Side-chain replacements in a minibinder against an Enterobacterales peptidase

The target is a peptidase from Enterobacterales.

Target sequence: MAFQSPASNYAEKRIDFANLVSLSPHSTYVWECTSDYPACGILKGSLLAVDRSLLPKHGNLVIASVHDELVIRRLLLTPAPALQTLTGKCIITPIKEGNESPIWGVIAYALTDLAGLGFSQIESTALDLPNE

Starting minibinder: SNQRLLLEIEFNYEKVEELDAGDGWIIKVKDNIVKLYLGDEMIMFAFINDLEEEEEVVYESEEYDIVAEIDKEEKTITIRVYEN

This is the structural model for those sequences.
């Protein structure tokens, strides 16, 4: 018995979360967050959809290199290009003109496990880690 | 740390729009933003609403670590610039 009855799965409308998001599958990577950023709806264990094809904009959350580590920051473009910490001490790190961009990718979406169910089907997380 | 202190300045952020802090350092305040210039170069910026009453690092670059604290009752900010 490989299939459920259609009547047992019936709902007025089903919404598949994968159909609700706009992802560029060839440029989007899954990153597992290791820290809490509750003001942004991101907790330790949240899955982040990081899109490397997006042009970073002011206010975006990004994965960026700071002191040779990939971290989550808020991108500022005004008054000048910089990365801002999201929690704890509010620290601003400038982005130098002429240097290669420290930005690895833009965080497009987050999926946060609020019920503690886990993500038992995270098949691509280890394969898509940005840290080499 | 034995970092060299380059500037220490306290100012009223509600009264100051531009302050000559000496030795080419200029502070500009507008719209919740404090900026620090050396000559024509902006060295640092910070958001006033993000400053804490306990002194802490608020700006880090290759050249400078900048520490600030705010006194919300006196409406003052103290900035210290350290050379890396």

All structures and binding outcomes here are computed from models of the complex, not measured.

The first step replaces Phe45→Ala in the binder's fifth strand, and the predicted effect is strongly negative. In the starting design, which serves as the template, the phenyl ring rests against the target's Leu76, Pro79, Ala80, Ala82 and Ile92. The variant cannot be placed on the target with confidence, probably because a methyl group leaves most of this nonpolar patch uncovered.

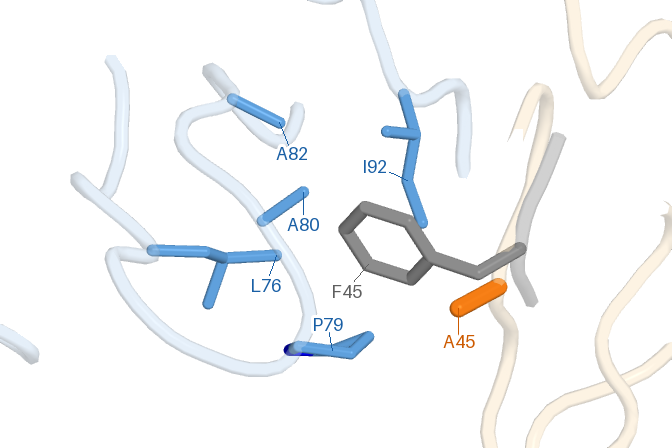
Phe45→Ala, overlaid on the template's pose, beside target Leu76, Pro79, Ala80, Ala82 and Ile92, with the old side chain gray, the new one orange and target residues blue. These views use one predicted model apiece and draw its polar contacts as dashes; the text goes by what most predictions agree on, which may be fewer bonds.

Phe45→Leu, at the same position, is predicted to bind much worse. Again no reliable complex emerges. Leucine is hydrophobic, but it is smaller than phenylalanine and branched instead of flat, so the patch seems to need more than nonpolar character alone. The template keeps Phe45.

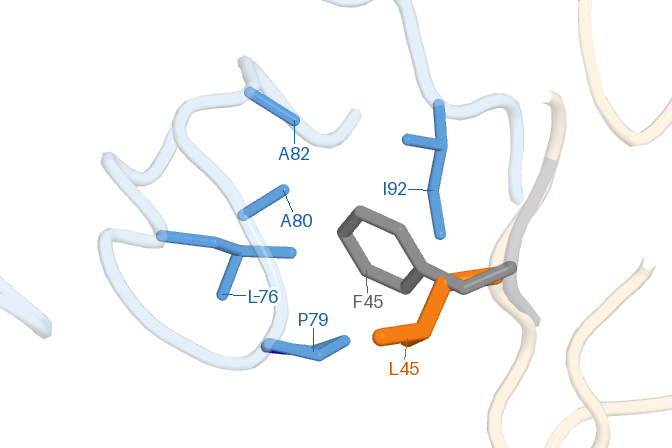
Phe45→Leu, overlaid on the template's pose, with target Leu76, Pro79, Ala80, Ala82 and Ile92.

The next step pairs Phe45→Met with Glu62→Pro in a binder loop, and the calculation strongly disfavors it. The binding mode becomes uncertain. Methionine trades the rigid ring for a flexible chain, while proline restricts the backbone at a position that has no lasting contact with the target. Losing the ring would fit the earlier results, but the two effects cannot be separated.

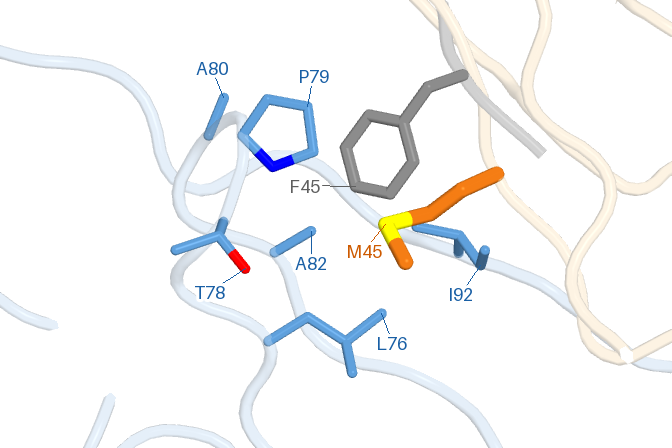
Phe45→Met with target Leu76, Thr78, Pro79, Ala80, Ala82 and Ile92.

Glu60→Trp, in the loop after the binder's sixth strand, is predicted to be highly deleterious. The template's glutamate lies against target Ile91, and its backbone hydrogen-bonds to that of target Ile92. With tryptophan, the model finds no dependable arrangement. A bulky indole may be hard to accommodate where the two backbones come so close.

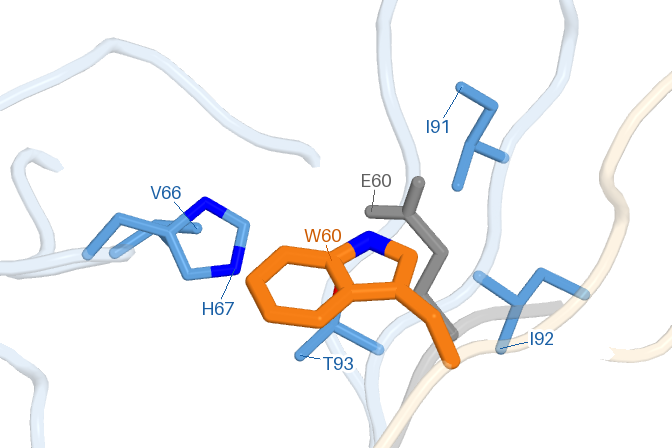
Glu60→Trp, overlaid on the template's pose, with target Val66, His67, Ile91, Ile92 and Thr93.

With Met42→Arg in the fifth strand, the binder is predicted to bind far more weakly. Met42 only grazes the target's Pro79 and Ala80, yet the variant has no trustworthy placement. So light a contact hardly explains the loss, although a charged group may be unwelcome beside these nonpolar residues.

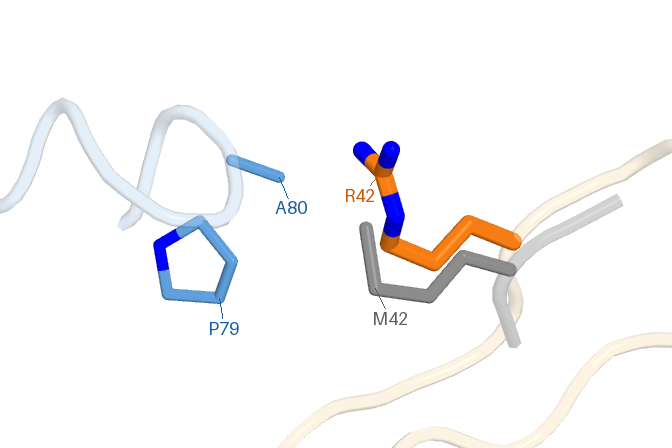
Met42→Arg near target Pro79 and Ala80.

Ala46→Glu, on the same strand, also has a large negative predicted effect. The alanine makes only marginal contact with target Ile92, and the glutamate variant yields no convincing complex. A larger, charged side chain might disturb the interface or the binder's own packing, but the contacts do not say which.

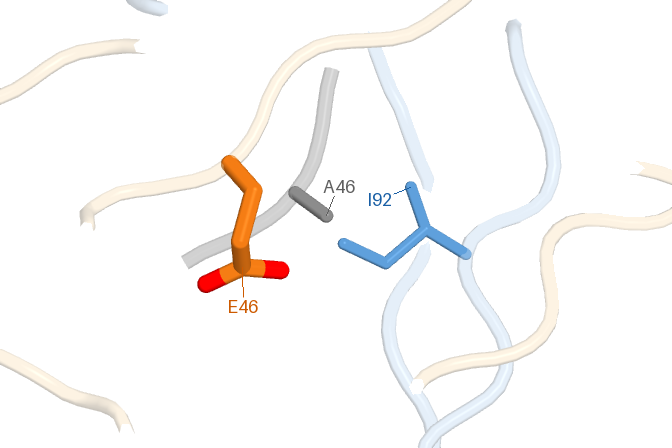
Ala46→Glu near target Ile92.

Glu56→Arg reverses a charge in the sixth strand and is disfavored by the calculation. Glu56 lies against target Lys89, whereas arginine hydrogen-bonds to that lysine's backbone. Elsewhere, binder Met42 picks up target Pro94 and binder Phe47 picks up Pro79. However, the binder's Tyr59 loses its packing on Ile92, Ser61 leaves Pro94, and Glu60 loses its backbone bond to Ile92. The new hydrogen bond appears to come at the cost of the pairing farther along, and a positive charge may suit the lysine less well.

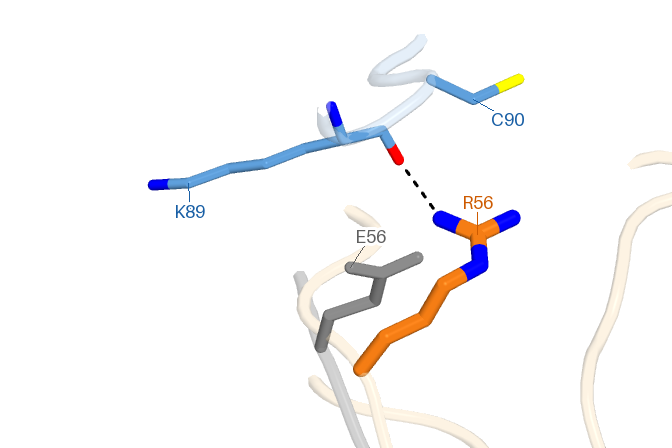
Glu56→Arg with target Lys89 and Cys90.

Val58→Met, also in the sixth strand, is predicted to bind worse. Valine pairs its backbone with target Ile92; methionine keeps that link, adds one to Cys90 and leans on Lys89. Binder Phe47 moves from Ile92 to Pro79, Val57 meets Cys90, and Glu60 hydrogen-bonds to His67, while Asp50 loses Cys90 and Glu56 loses Lys89. These mixed changes offer no clear explanation, and they show that added contacts need not improve a prediction.

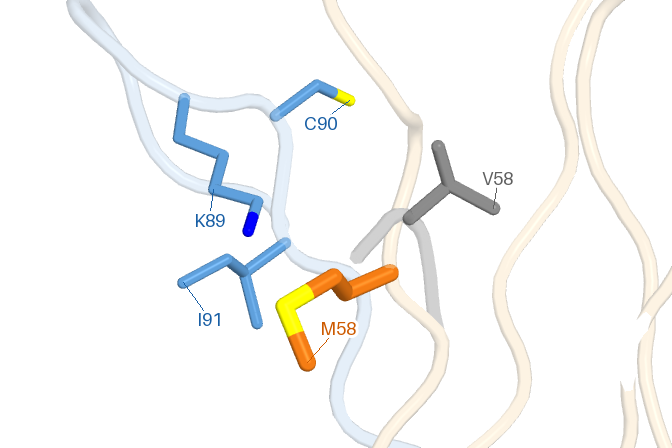
Val58→Met with target Lys89, Cys90 and Ile91.

Val58→Ile is predicted to be neutral. The backbone bond to target Ile92 persists and nothing new forms, as one might expect from exchanging similar, strand-favoring side chains. With no gain, the template retains valine.

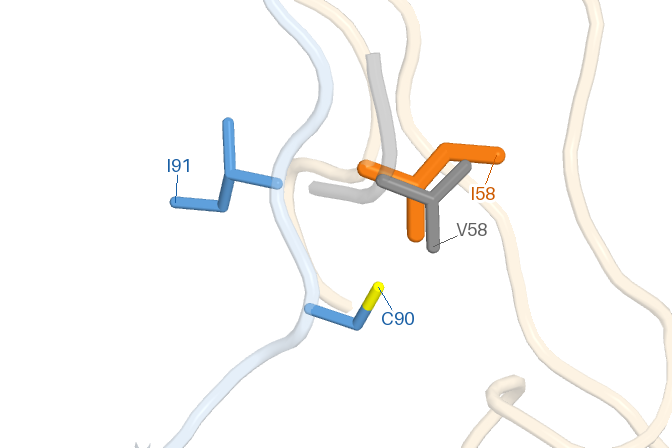
Val58→Ile with target Cys90 and Ile91.

For Glu60→Phe in the loop, the predicted effect is strongly negative. The modeled complex, which had Glu60 against target Ile91 and paired with Ile92, is no longer well defined. Taken with tryptophan, this suggests that the site needs glutamate's flexibility or polarity more than an aromatic surface.

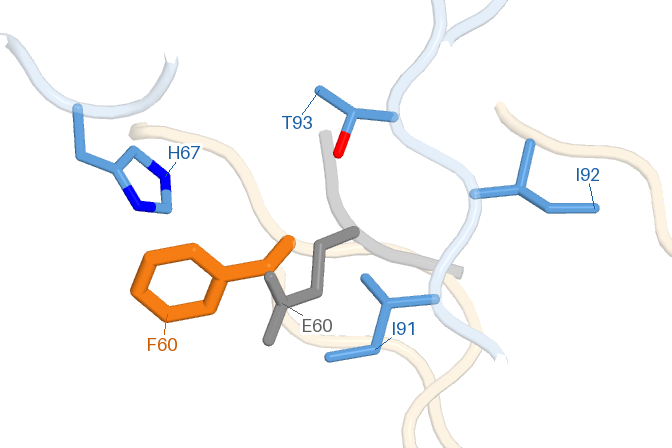
Glu60→Phe with target His67, Ile91, Ile92 and Thr93.

Combining Phe47→Gln in the fifth strand with Val58→Leu in the sixth gives a variant predicted to bind much more weakly. Its position on the target is unresolved. Glutamine puts a polar amide where a ring covered target Leu76 and Ile92, and leucine changes the branching at a residue whose backbone pairs with Ile92. The lost ring is a plausible cause, but neither replacement is tested alone.

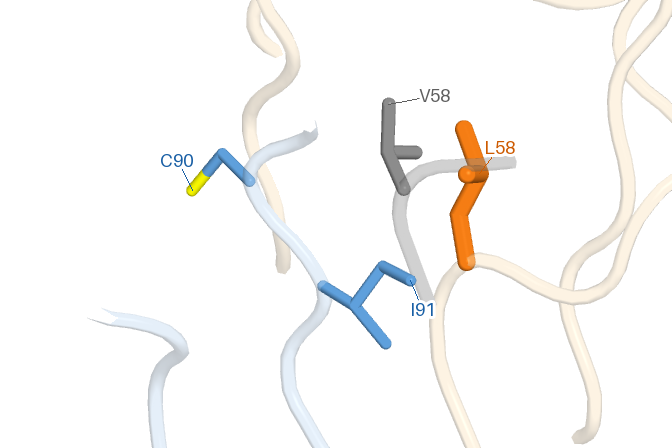
Val58→Leu with target Cys90 and Ile91.

Tyr59→Phe in the sixth strand is predicted to be beneficial. The ring still sits on target Ile92 and Pro94, now without its hydroxyl, which may make it a better match for these nonpolar partners. Around it, binder Phe47 shifts from Ile92 to Pro79, Val57 takes over from Asp50 against Cys90, and Val58 takes over from Glu56 against Lys89. Similar shifts accompany Val58→Met, so they are unlikely to account for the gain by themselves. This variant becomes the template.

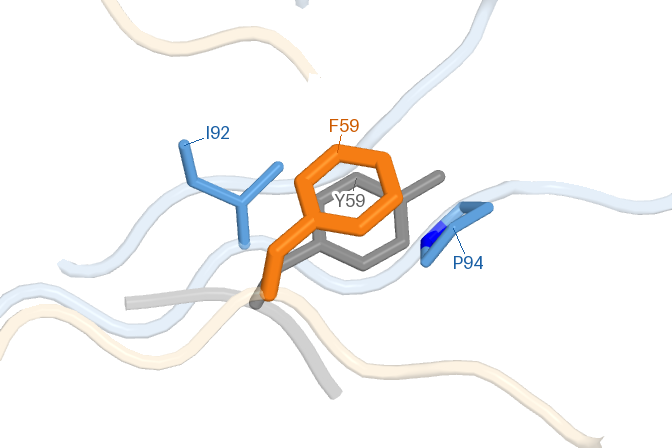
Tyr59→Phe with target Ile92 and Pro94.

Asp50→Glu, in the binder's helix, is strongly disfavored by the calculation. Both acids hydrogen-bond to target Gln84, so the contacts do not explain the drop. One possibility is that the extra methylene makes the same bond harder to hold in a good geometry.

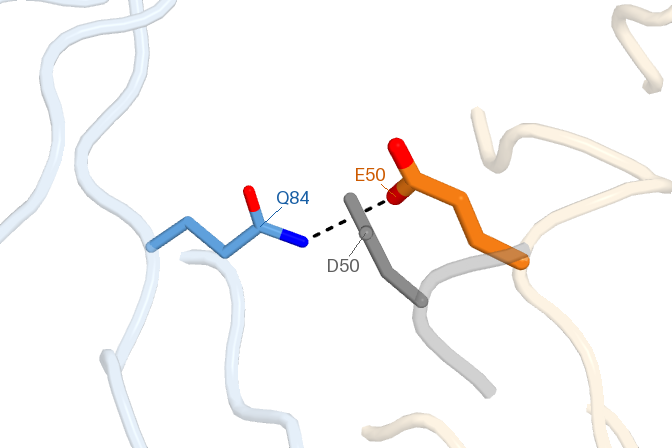
Asp50→Glu with target Gln84.

Val57→Phe and Val58→Gln, made together in the sixth strand, are predicted to bind more tightly. Val57 touched target Cys90, and the larger ring reaches Ile92 as well. Gln58 exchanges valine's packing on Lys89 and Ile91 for a hydrogen bond to Lys89, keeping the template's backbone bonds to Cys90 and Ile92. Binder Glu54 now meets Cys90, and Glu56 regains Lys89 and pairs its backbone with Cys90, although Phe45 loses Ala80. Wider nonpolar coverage, the polar contact and the longer strand pairing may all contribute, so neither replacement can take the credit alone. Both enter the template.

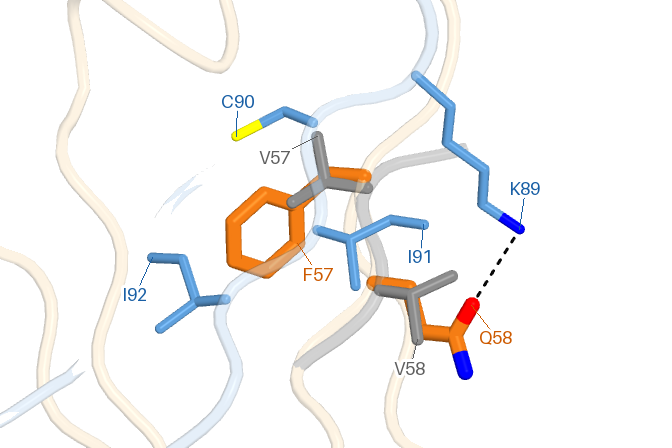
Val57→Phe and Val58→Gln with target Lys89, Cys90, Ile91 and Ile92.

Phe45→Ala, repeated on this template, is predicted to be highly deleterious. This time a complex can be examined: the ring covered target Leu76, Pro79, Ala82 and Ile92, but alanine reaches only Pro79. Binder Lys35 also loses Pro79, Phe47 loses Leu76, and Glu56 loses Lys89. The ring apparently helps seat its neighbors, and the improved sixth strand cannot make up for its absence.

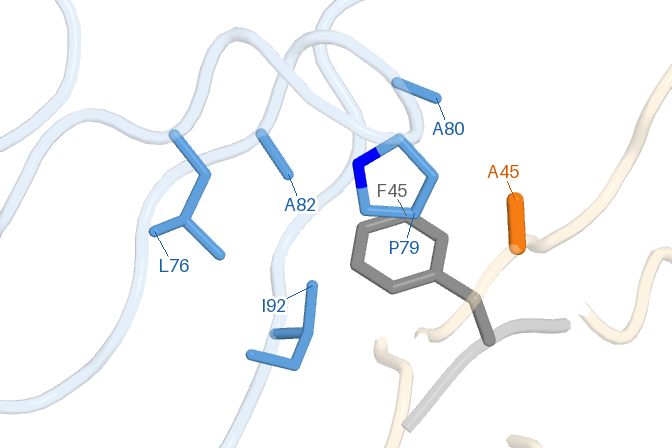
Phe45→Ala with target Leu76, Pro79, Ala80, Ala82 and Ile92.

With Asp50→Leu in the helix, the binder is predicted to bind far worse. Leucine's side chain cannot form aspartate's hydrogen bond and only brushes target Gln84. Since glutamate keeps the bond and also fares poorly, the position seems to need both aspartate's short reach and its polarity.

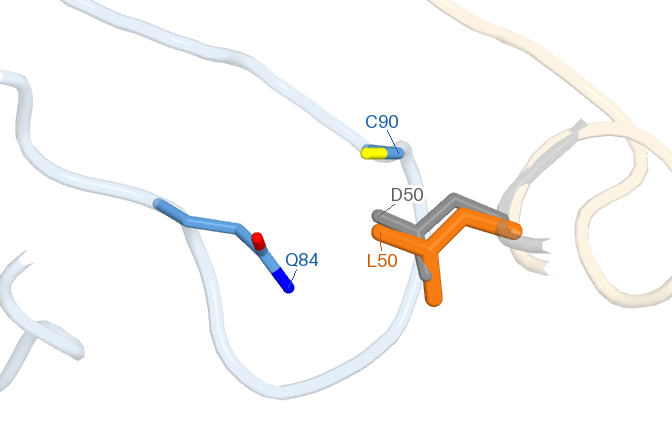
Asp50→Leu with target Gln84 and Cys90.

Lys35→Glu, in the binder's fourth strand, is favored by the calculation. Lysine lay against target Pro79, which the shorter glutamate scarcely reaches, and binder Phe45 recovers its contact with Ala80. The shorter chain may let that ring settle, or the charge reversal may help, but the contacts leave the cause open. The replacement is carried forward.

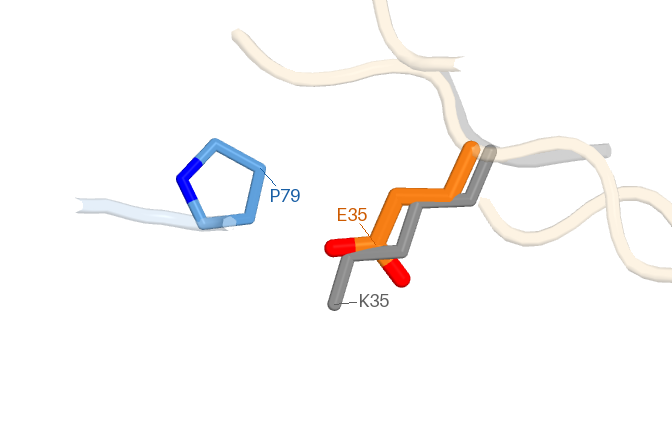
Lys35→Glu near target Pro79.

The best design overall carries Lys35→Glu, Val57→Phe, Val58→Gln and Tyr59→Phe. It is predicted to bind far better than the starting design, and its interface is modeled with confidence.

Final minibinder: SNQRLLLEIEFNYEKVEELDAGDGWIIKVKDNIVELYLGDEMIMFAFINDLEEEEEFQFESEEYDIVAEIDKEEKTITIRVYEN

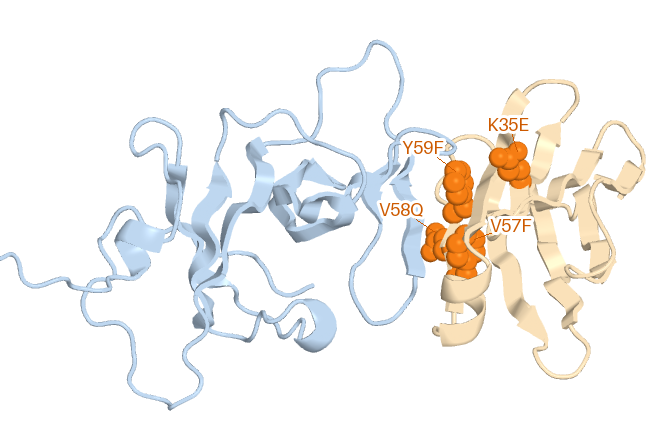
The whole final complex, with the target pale blue, the binder pale orange and the side chains that differ from the start as orange spheres.

Against this target, the predictions favor a binder that covers a nonpolar patch and pairs a strand alongside it. Binder Phe45 spans target Leu76, Pro79, Ala80, Ala82 and Ile92, supported by Phe47 on Leu76 and Pro79 and by Ile33 and Met42 on Pro79. The backbones of binder residues 56, 58 and 60 pair with target Cys90 and Ile92. Between them, phenylalanine is preferred to tyrosine at 59, over Ile92 and Pro94, and Phe57 is favored in combination with Gln58, which hydrogen-bonds to Lys89.

Around this core, the predictions favor Asp50 facing target Gln84, Glu56 beside Lys89, and glutamate over lysine at binder position 35. They also favor keeping Glu60, which in the final model hydrogen-bonds to target His67 and Thr93. On the binder, they argue against smaller aliphatic side chains at 45, aromatic rings at 60, arginine at 42 or 56, glutamate at 46, methionine at 58, and glutamate or leucine at 50.